The target is a DUF4129 domain-containing protein from Thiothrix, and the sequence used here may be a single domain of it.

Target sequence: MTPRREREALEHQLYRRFCAALAKRGVLREPGDAPGVFAAQAAEALPAVAGVIREFTQVYEGICYAPSADGQQATRRLKALLGKLR

The binding site consists of two helical stretches and their adjoining loops, with both nonpolar and charged side chains. The binder is an antibody Fv.

Starting design: VH: EVQLVQSGAEVKKPGESLKISCQGSGYSFTKFFIGWVRQMPGKGLEWMGIINLKDLEPRYSSSFQGHVTISADKSISTAYLQWSSLKASDTAMYYCARIPPLTVRKGPGMDYWGQGTLVTVSS VL: DIQMTQSPSSLSASVGDRVTITCRASQSVKKFLNWYQQKPGKAPKLLIYAATSLESGVPSRFSGSGSGTDFTLTISSLQPEDFATYYCQQIDFDTQSFTFGQGTKVEIK

The two are predicted to dock like this:
């Protein structure tokens, strides 16, 4: 069994939880959908949480494509945003 | 081929219980929602509620909340609509329909329907 | 609750006529509006989803247009098999409102 640090990074685990929360609301991400494309569709379909969807996706993409010194702060923000999707 | 087959017509008296069924085949049952629609004689279509077949959580229109129960059994690809105490005003045709989730590629619509179950409630 | 109002409630038309049915939502449903056809004694059939997208197997004489609150179903050249009742429906997973319009009956003149 490989060490845990070689498994999926925390931000990807949080993204799966984000996608699962939206799937319960009837908005499904398919394999290969870019996070930004999915977010635009989801925000249009779920206006009450559109801000949460957009911010989550922006913070997530920031971690994935332009890592910063604020990585732990970004991860805490993702967790907070997930709480608002319930 | 995608099919939704509903249970047969029912003739009931006020106060009796009833559970009608909708069995799906020809597709991955748990990837979709099942919605229930009422049509009273000579009237239009009324949305009753849906069930998410992955987690089995139902959601109801405000007009039907507390008046019916929607449930499902994944192992036999079947959704249910249930009354604990029927009223004469429950006399109607009841349809189930499949609802795909919204994806980037396709919007949700009731794309396959059952044949309907006629429920008649009279003394 | 979102209210969906169709007009007209009924119409009479001849084969070959262009038929237009409208649906108005009490608040914006963006493009999340569907159209259905129902013949007597039969289950409804999906024609149009997402306001403008034609469901597979539906003849191209059917088209949908609109967004927001005002939507239109058009039958470009009415055929004998098109005499039916037509319903609009908004689908909104956010508010859990899946309201149908009251229907428009299309009858032979």
């Amino acid at each position: 069994m490989t060490p845990r640090r070689e498994r999926e990074a925390l931000e990807h685990q949080l993204y799966r939880r984000f996608c699962a929360a939206l799937a319960k609301r009837g908005v499904l991400r398919e394999p290969g959908d870019a996070p930004g494309v999915f977010a635009a569709q989801a925000a249009e379909a779920l206006p009450a949480v559109a801000g949460v969807i957009r911010e989550f996706t922006q913070v997530y993409e920031g971690i994935c494509y332009a890592p910063s010194a604020d990585g732990q702060q970004a991860t805490r923000r993702l967790k907070a945003l997930l709480g608002k999707l319930r | 081929e995608v099919q939704l087959v509903q249970s047969g017509a029912e003739v009931k008296k006020p106060g009796e219980s009833l559970k009608i069924s909708c069995q799906g085949s020809g597709y991955s049952f748990t990837k979709f929602f099942i919605g229930w629609v009422r049509q009273m004689p000579g009237k239009g279509l009324e949305w009753m509620g849906i069930i998410n077949l992955k987690d089995l959580e139902p959601r109801y229109s405000s007009s039907f909340q507390g008046h019916v129960t929607i449930s499902a059994d994944k192992s036999i690809s079947t959704a249910y609509l249930q009354w604990s105490s029927l009223k004469a005003s429950d006399t109607a045709m009841y349809y189930c329909a499949r609802i795909p989730p919204l994806t980037v590629r396709k919007g949700p619509g009731m794309d396959y329907w059952g044949q309907g179950t006629l429920v008649t409630v009279s003394s | 609750d979102i209210q969906m109002t169709q007009s007209p409630s009924s119409l009479s038309a001849s084969v070959g006529d262009r038929v237009t049915i409208t649906c108005r939502a009490s608040q914006s449903v963006k493009k999340f509006l569907n159209w259905y056809q129902q013949k007597p004694g039969k289950a409804p059939k999906l024609l149009i989803y997402a306001a403008t997208s034609l469901e597979s197997g539906v003849p191209s004489r059917f088209s949908g247009s609109g967004s927001g609150t005002d939507f239109t179903l058009t039958i470009s050249s009415l055929q004998p098999e098109d005499f039916a009742t037509y319903y609009c429906q908004q689908i909104d997973f956010d508010t859990q409102s899946f309201t149908f319009g009251q229907g428009t009956k299309v009858e032979i003149k």

All structures and binding outcomes described here are computational predictions, and none is measured. Binder residues carry H: or L: for the heavy or light chain, and residues without a prefix belong to the target. Numbering is sequential along each chain. Each variant is made from and compared with the reference, the best design up to that point.

## Variant 1: L:F32R

L:F32, in CDR-L1, rests against E44 and A45. The predicted effect of L:F32R is to weaken binding greatly. The arginine finds no stable contact, the pose shifts, and H:L102 loses its backbone hydrogen bond with L28. The flat ring probably braces the antibody against the helix in a way a flexible, charged chain cannot.

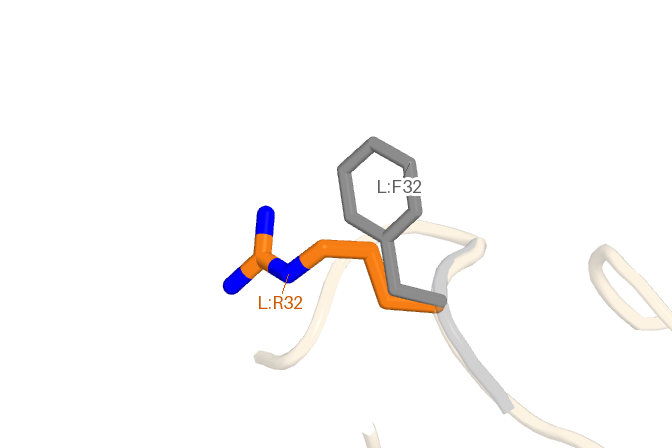
L:F32R is shown with the old binder laid onto the new pose; old side chains are gray, new ones orange and target residues blue, though none is near enough to draw here. In every panel, a dashed line is a polar contact in that particular model; only those that persist from model to model count as bonds in the text.

## Variant 2: H:P101I/L:K30S

H:P101, in CDR-H3, touches G26 and L28, while L:K30, in CDR-L1, meets E44. With both swaps included, the binder is expected to fall far short of the reference. Isoleucine adds V27, serine loses E44, and L:K31 takes up that contact. Lost proline rigidity or lost positive charge could be responsible.

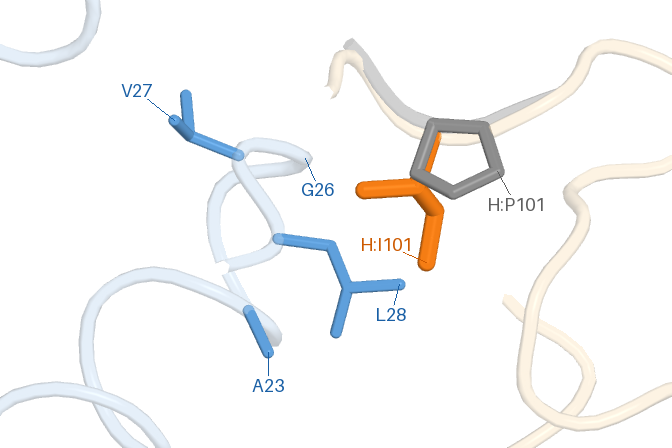
H:P101I is shown with A23, G26, V27 and L28.

## Variant 3: H:P101V/L:F93Y

H:P101 contacts G26 and L28, and L:F93, in CDR-L3, also touches G26. Should these swaps be made, recognition is predicted to deteriorate sharply. Valine keeps both contacts and tyrosine adds A45 and L46, so the contacts do not explain the loss. Proline may help shape the loop, although it is not replaced alone.

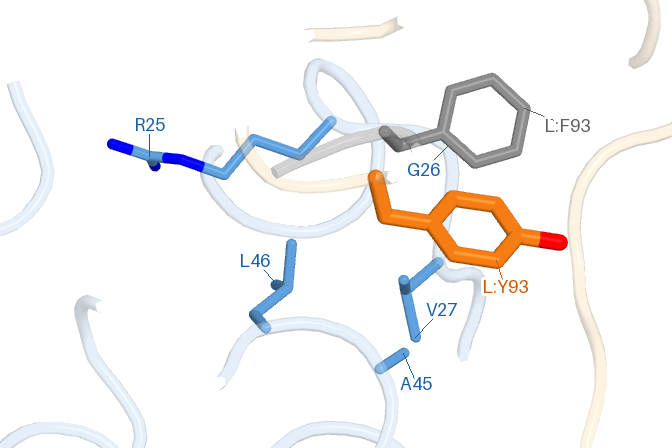
L:F93Y is shown with R25, G26, V27, A45 and L46.

## Variant 4: H:R105H

H:R105, in CDR-H3, forms salt bridges with E30 and D33. The prediction for H:R105H is roughly affinity-neutral, and the reference stands. Histidine only grazes the two acids, suggesting that the bridges contribute little net strength.

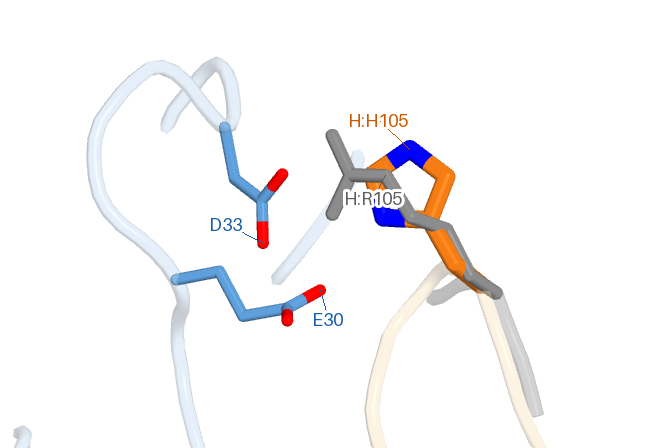
H:R105H is shown with E30 and D33.

## Variant 5: H:T103L/L:D94H

H:T103, in CDR-H3, touches L28 and E30, and its backbone hydrogen-bonds to Q41. L:D94, in CDR-L3, lies against L46, P47 and A48 and bonds to the A48 backbone. The computed binding call for the pair is a large loss. Leucine preserves the threonine contacts, but histidine loses the A48 bond and only skims R25, L46 and A48. The bridge from H:R105 to E30 also disappears. Loosening the hold on A48 is a plausible cause.

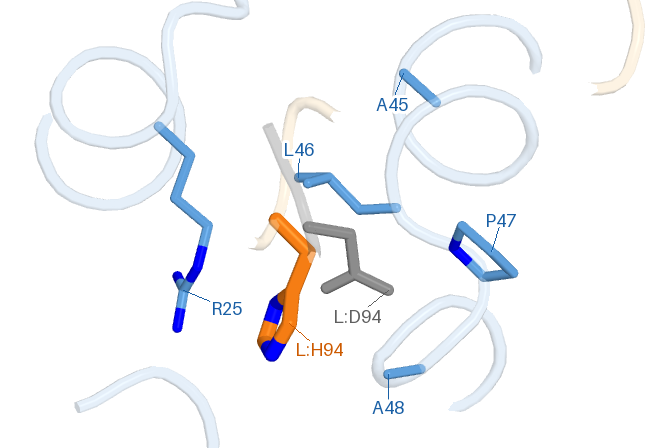
L:D94H is shown with R25, L46, P47 and A48.

## Variant 6: H:L102I/L:D94L

H:L102, in CDR-H3, pairs backbone to backbone with G26 and L28 and touches V27 and Q41, while L:D94 holds the A48 loop. Together these swaps are predicted to weaken binding. Isoleucine retains its predecessor's contacts, whereas L:L94 touches R25, L46 and A48 without the hydrogen bond. That missing bond, which a nonpolar side chain cannot make, is the likelier cause.

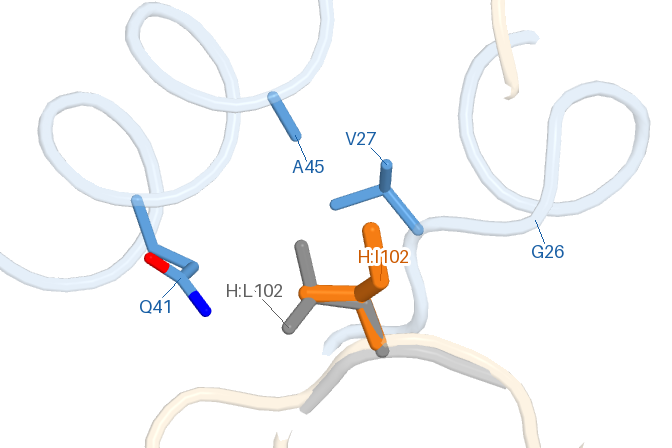
H:L102I is shown with G26, V27, Q41 and A45.

## Variant 7: H:V104I/L:F32H

H:V104, in CDR-H3, sits against D33 and V37, and L:F32 against E44 and A45. As long as both swaps are included, the binder is expected to underperform the reference. Neither new residue keeps a stable contact, and the pose shifts. The resemblance to variant 1 points to the lost phenylalanine, though isoleucine may contribute.

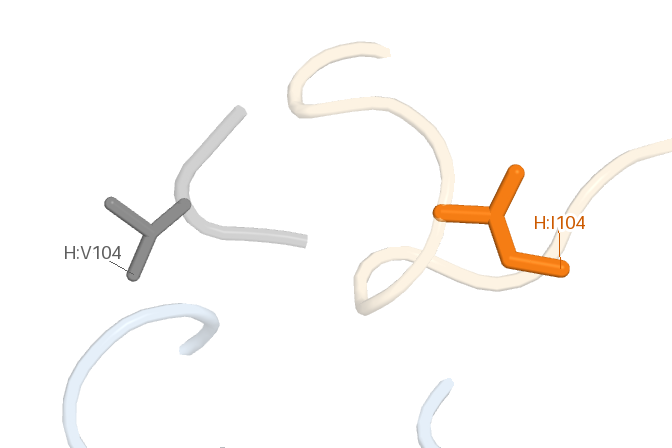
H:V104I is shown with the old binder laid onto the new pose and no target residue near enough to draw.

## Variant 8: H:T103Y

H:T103 lies against L28 and E30 and bonds to Q41. Should it become tyrosine, modelled recognition deteriorates sharply. Tyrosine bonds to the L28 backbone, but the pose shifts and H:L102 loses its own bond there. The ring is probably too bulky for the original arrangement.

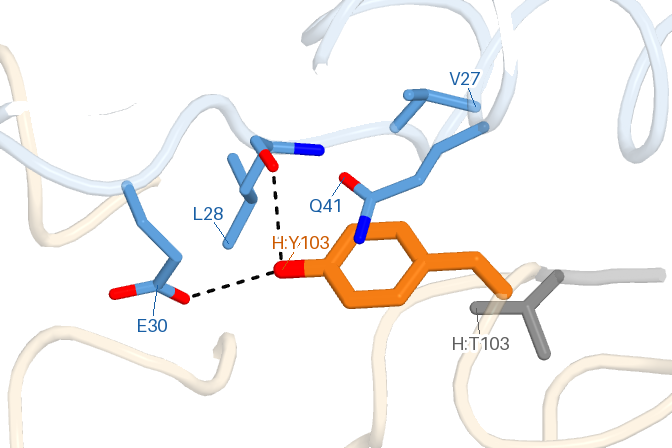
H:T103Y is shown with V27, L28, E30 and Q41, the old binder laid onto the new pose.

## Variant 9: H:K106R/L:D94E

H:K106, in CDR-H3, has no lasting target contact, while L:D94 engages L46, P47 and A48. The pair is predicted to be affinity-enhancing, and this variant becomes the reference. Arginine likewise finds no steady partner, glutamate keeps the aspartate contacts, and L:Q96 gains a bond to the R25 backbone. The longer acid may reach A48 more comfortably, but neither swap can be credited alone.

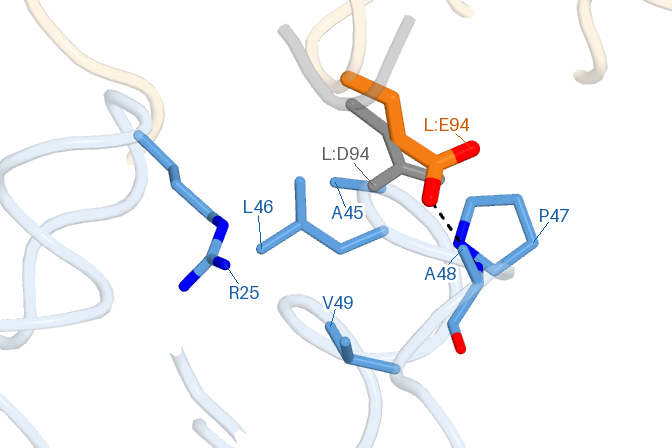
L:D94E is shown with R25, L46, P47 and A48.

## Variant 10: H:L102Y

H:L102 pairs with the G26 and L28 backbone and touches V27 and Q41. The computed call for H:L102Y is essentially no change, so leucine stays. Tyrosine adds contact with A45 and bonds to Q41 and E44, and L:K31 gains a salt bridge to E44. However, H:T103 loses its Q41 bond and H:V104 leaves D33 and V37, so gains and losses may cancel.

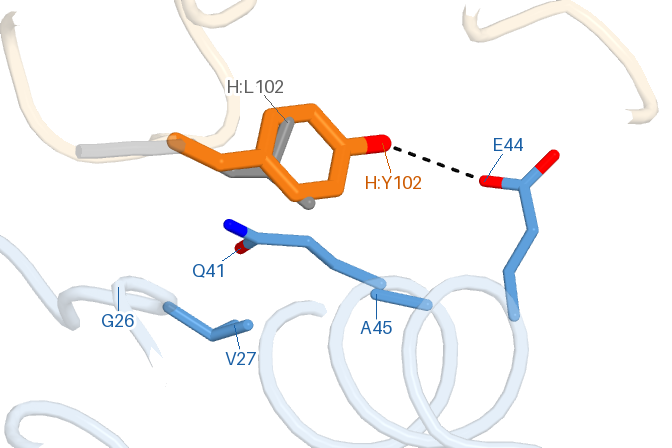
H:L102Y is shown with G26, V27, Q41, E44 and A45.

## Variant 11: H:L102V/L:F93R

The H:L102 side chain touches V27 and Q41, and L:F93 now rests on A45. The modelled effect of these swaps is to weaken binding. Valine keeps the backbone pairing but loses V27, while arginine contacts G26 instead of A45. Reduced nonpolar contact at either position could account for this.

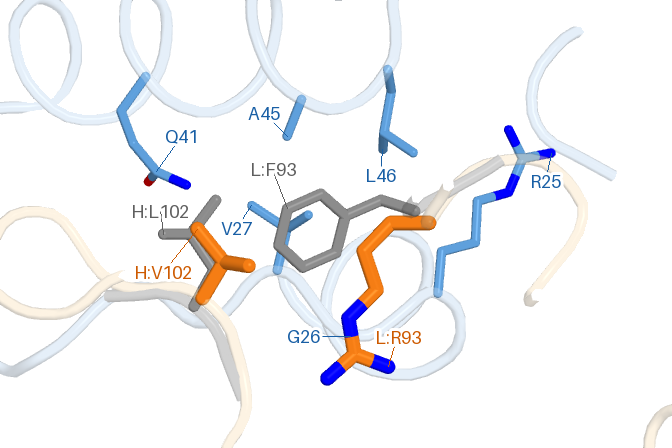
H:L102V/L:F93R is shown with G26, V27, Q41 and A45.

## Variant 12: H:V104R

In the reference, H:V104 touches D33, V37 and Q41, and its backbone bonds to Q41. With H:V104R included, the binder is expected to underperform. Arginine trades these contacts for a salt bridge with D33, while H:R105 loses its own D33 bridge and L:K30 leaves E44. The swap seems merely to relocate a charge pair at the cost of close packing.

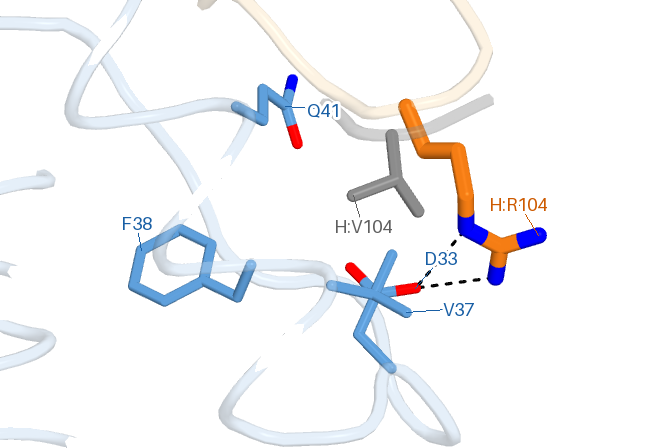
H:V104R is shown with D33, V37, F38 and Q41.

## Variant 13: H:R105P/L:F93I

H:R105 bridges to E30 and D33, and L:F93 touches A45. Should both be swapped, predicted recognition deteriorates sharply. The pose is too uncertain for contacts to be assigned. Proline may distort CDR-H3, but its effect cannot be separated from that of isoleucine.

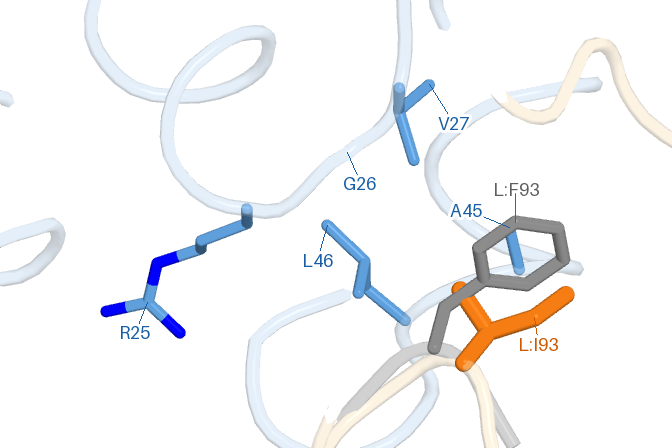
L:F93I is shown with R25, G26, V27, A45 and L46.

## Variant 14: L:F93L

L:F93 rests on A45. The prediction for L:F93L is affinity-enhancing, and this variant becomes the reference. Leucine only brushes R25, G26, V27, A45 and L46, and L:Q96 loses its R25 bond, so the contacts do not explain the gain. A smaller nonpolar side chain may simply fit more easily.

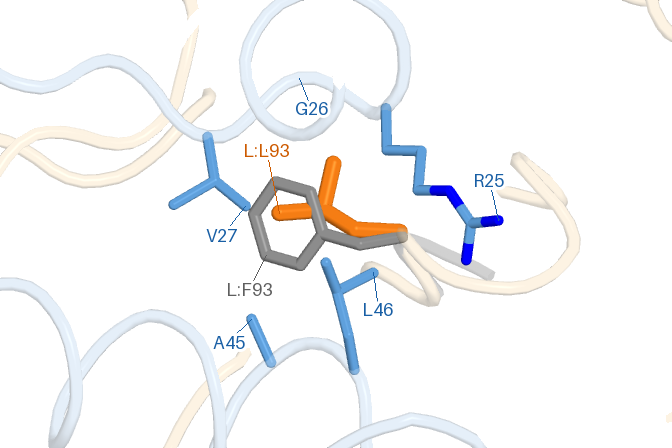
L:F93L is shown with R25, G26, V27, A45 and L46.

## Variant 15: L:L93F/L:E94L

L:L93 lightly touches the surface around G26 and A45, and L:E94 holds the A48 loop. The computed binding call for the pair is a loss. Phenylalanine contacts V27, A45 and L46, while L:L94 gives up the loop for a bond from its backbone to R25. H:N52 also loses a bond to K24. Undoing the previous swap and removing the acid probably both contribute.

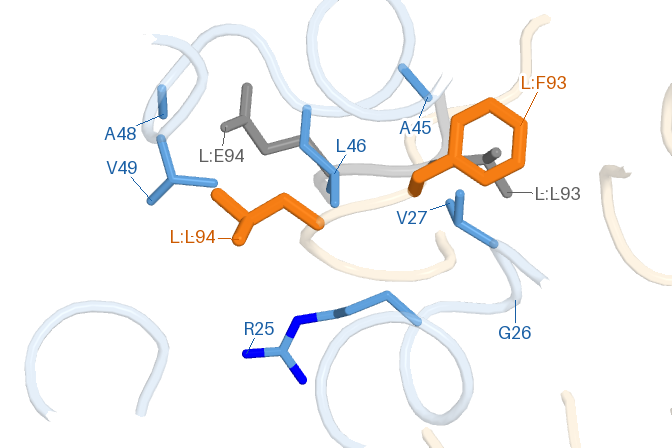
L:L93F/L:E94L is shown with R25, V27, A45, L46 and A48.

## Variant 16: H:L102F/L:L93V

H:L102 lies against V27 and Q41, and L:L93 brushes V27, A45 and their neighbors. These swaps are predicted to weaken binding. Phenylalanine keeps the backbone pairing and adds a backbone bond to Q41, and both new residues reach A45. Yet H:P101 loses G26 and L:K30 loses E44, perhaps because the larger ring displaces its surroundings.

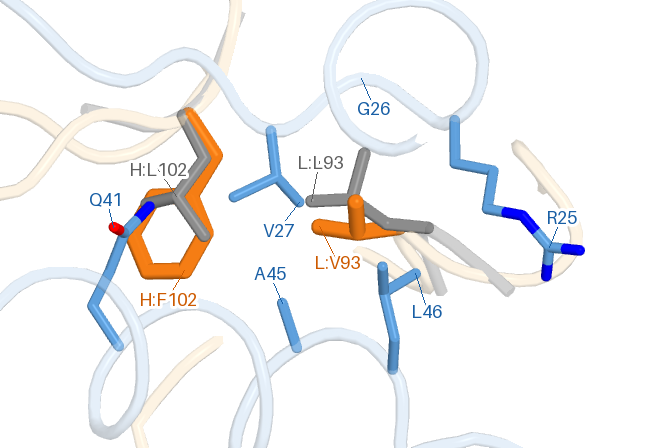
H:L102F/L:L93V is shown with G26, V27, Q41 and A45.

## Variant 17: L:F32Y/L:L93F

L:F32 covers E44 and A45, while L:L93 makes only glancing contacts. As long as both swaps are included, the binder is expected to trail the reference. Tyrosine keeps only A45, phenylalanine meets R25 and G26, and H:V104 loses its Q41 bond. Restoring L:F93 could itself explain the loss, leaving the effect of tyrosine uncertain.

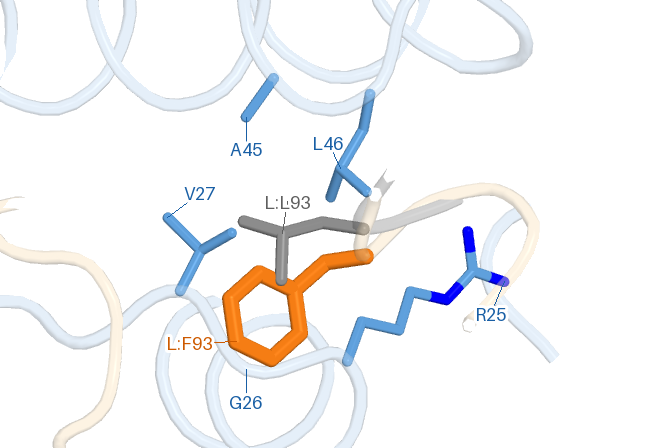
L:L93F is shown with R25, G26, V27, A45 and L46.

## Variant 18: H:N52T/H:V104S

H:N52, in CDR-H2, bonds to the K24 backbone, and H:V104 contacts D33, V37 and Q41. Should these swaps be made, modelled recognition deteriorates. Threonine scarcely reaches K24, serine exchanges the valine contacts for a hydrogen bond to D33, and H:R105 loses its D33 bridge. Either the lost K24 bond or the lost nonpolar packing could be responsible.

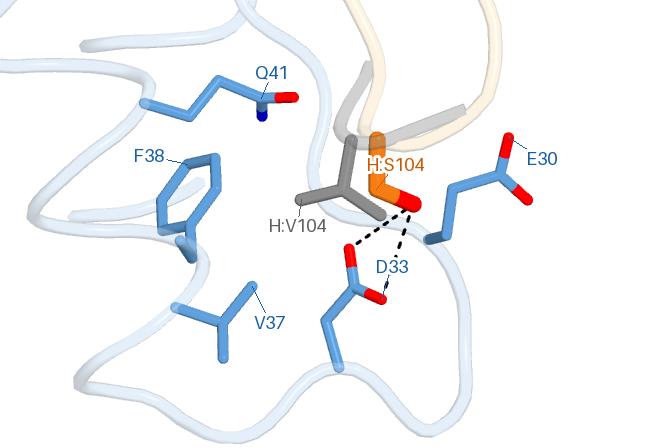
H:V104S is shown with E30, D33, V37, F38 and Q41.

## The design and its interface

The best design is variant 14, which carries H:K106R/L:F93L/L:D94E and is predicted to bind far better than the start.

Final design: VH: EVQLVQSGAEVKKPGESLKISCQGSGYSFTKFFIGWVRQMPGKGLEWMGIINLKDLEPRYSSSFQGHVTISADKSISTAYLQWSSLKASDTAMYYCARIPPLTVRRGPGMDYWGQGTLVTVSS VL: DIQMTQSPSSLSASVGDRVTITCRASQSVKKFLNWYQQKPGKAPKLLIYAATSLESGVPSRFSGSGSGTDFTLTISSLQPEDFATYYCQQIDLETQSFTFGQGTKVEIK

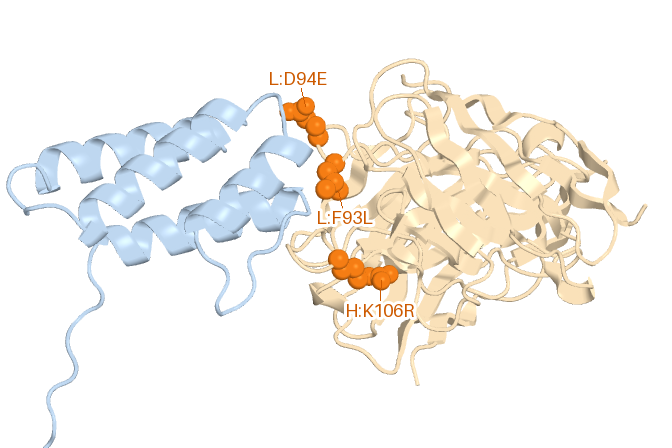
The whole final complex is shown with the target pale blue, the binder pale orange and the side chains that differ from the start as orange spheres.

The predictions favor a CDR-H3 that pairs with the G26 and L28 backbone through H:L102, where tyrosine does about as well as leucine. Around it, they favor compact H:T103 and small, nonpolar H:V104, while H:R105 tolerates histidine. H:P101, H:N52 and L:K30 appear worth keeping, although that evidence, like the case for H:R106, comes only from paired swaps.

On the light chain, the predictions favor phenylalanine at L:32 against E44 and A45, leucine at L:93, and probably an acid at L:94 to bond with the A48 backbone. They disfavor arginine at L:32 or H:104, a bulky ring at H:103 and possibly proline at H:105. New hydrogen bonds and salt bridges bring no predicted benefit here when they displace the existing CDR-H3 contacts.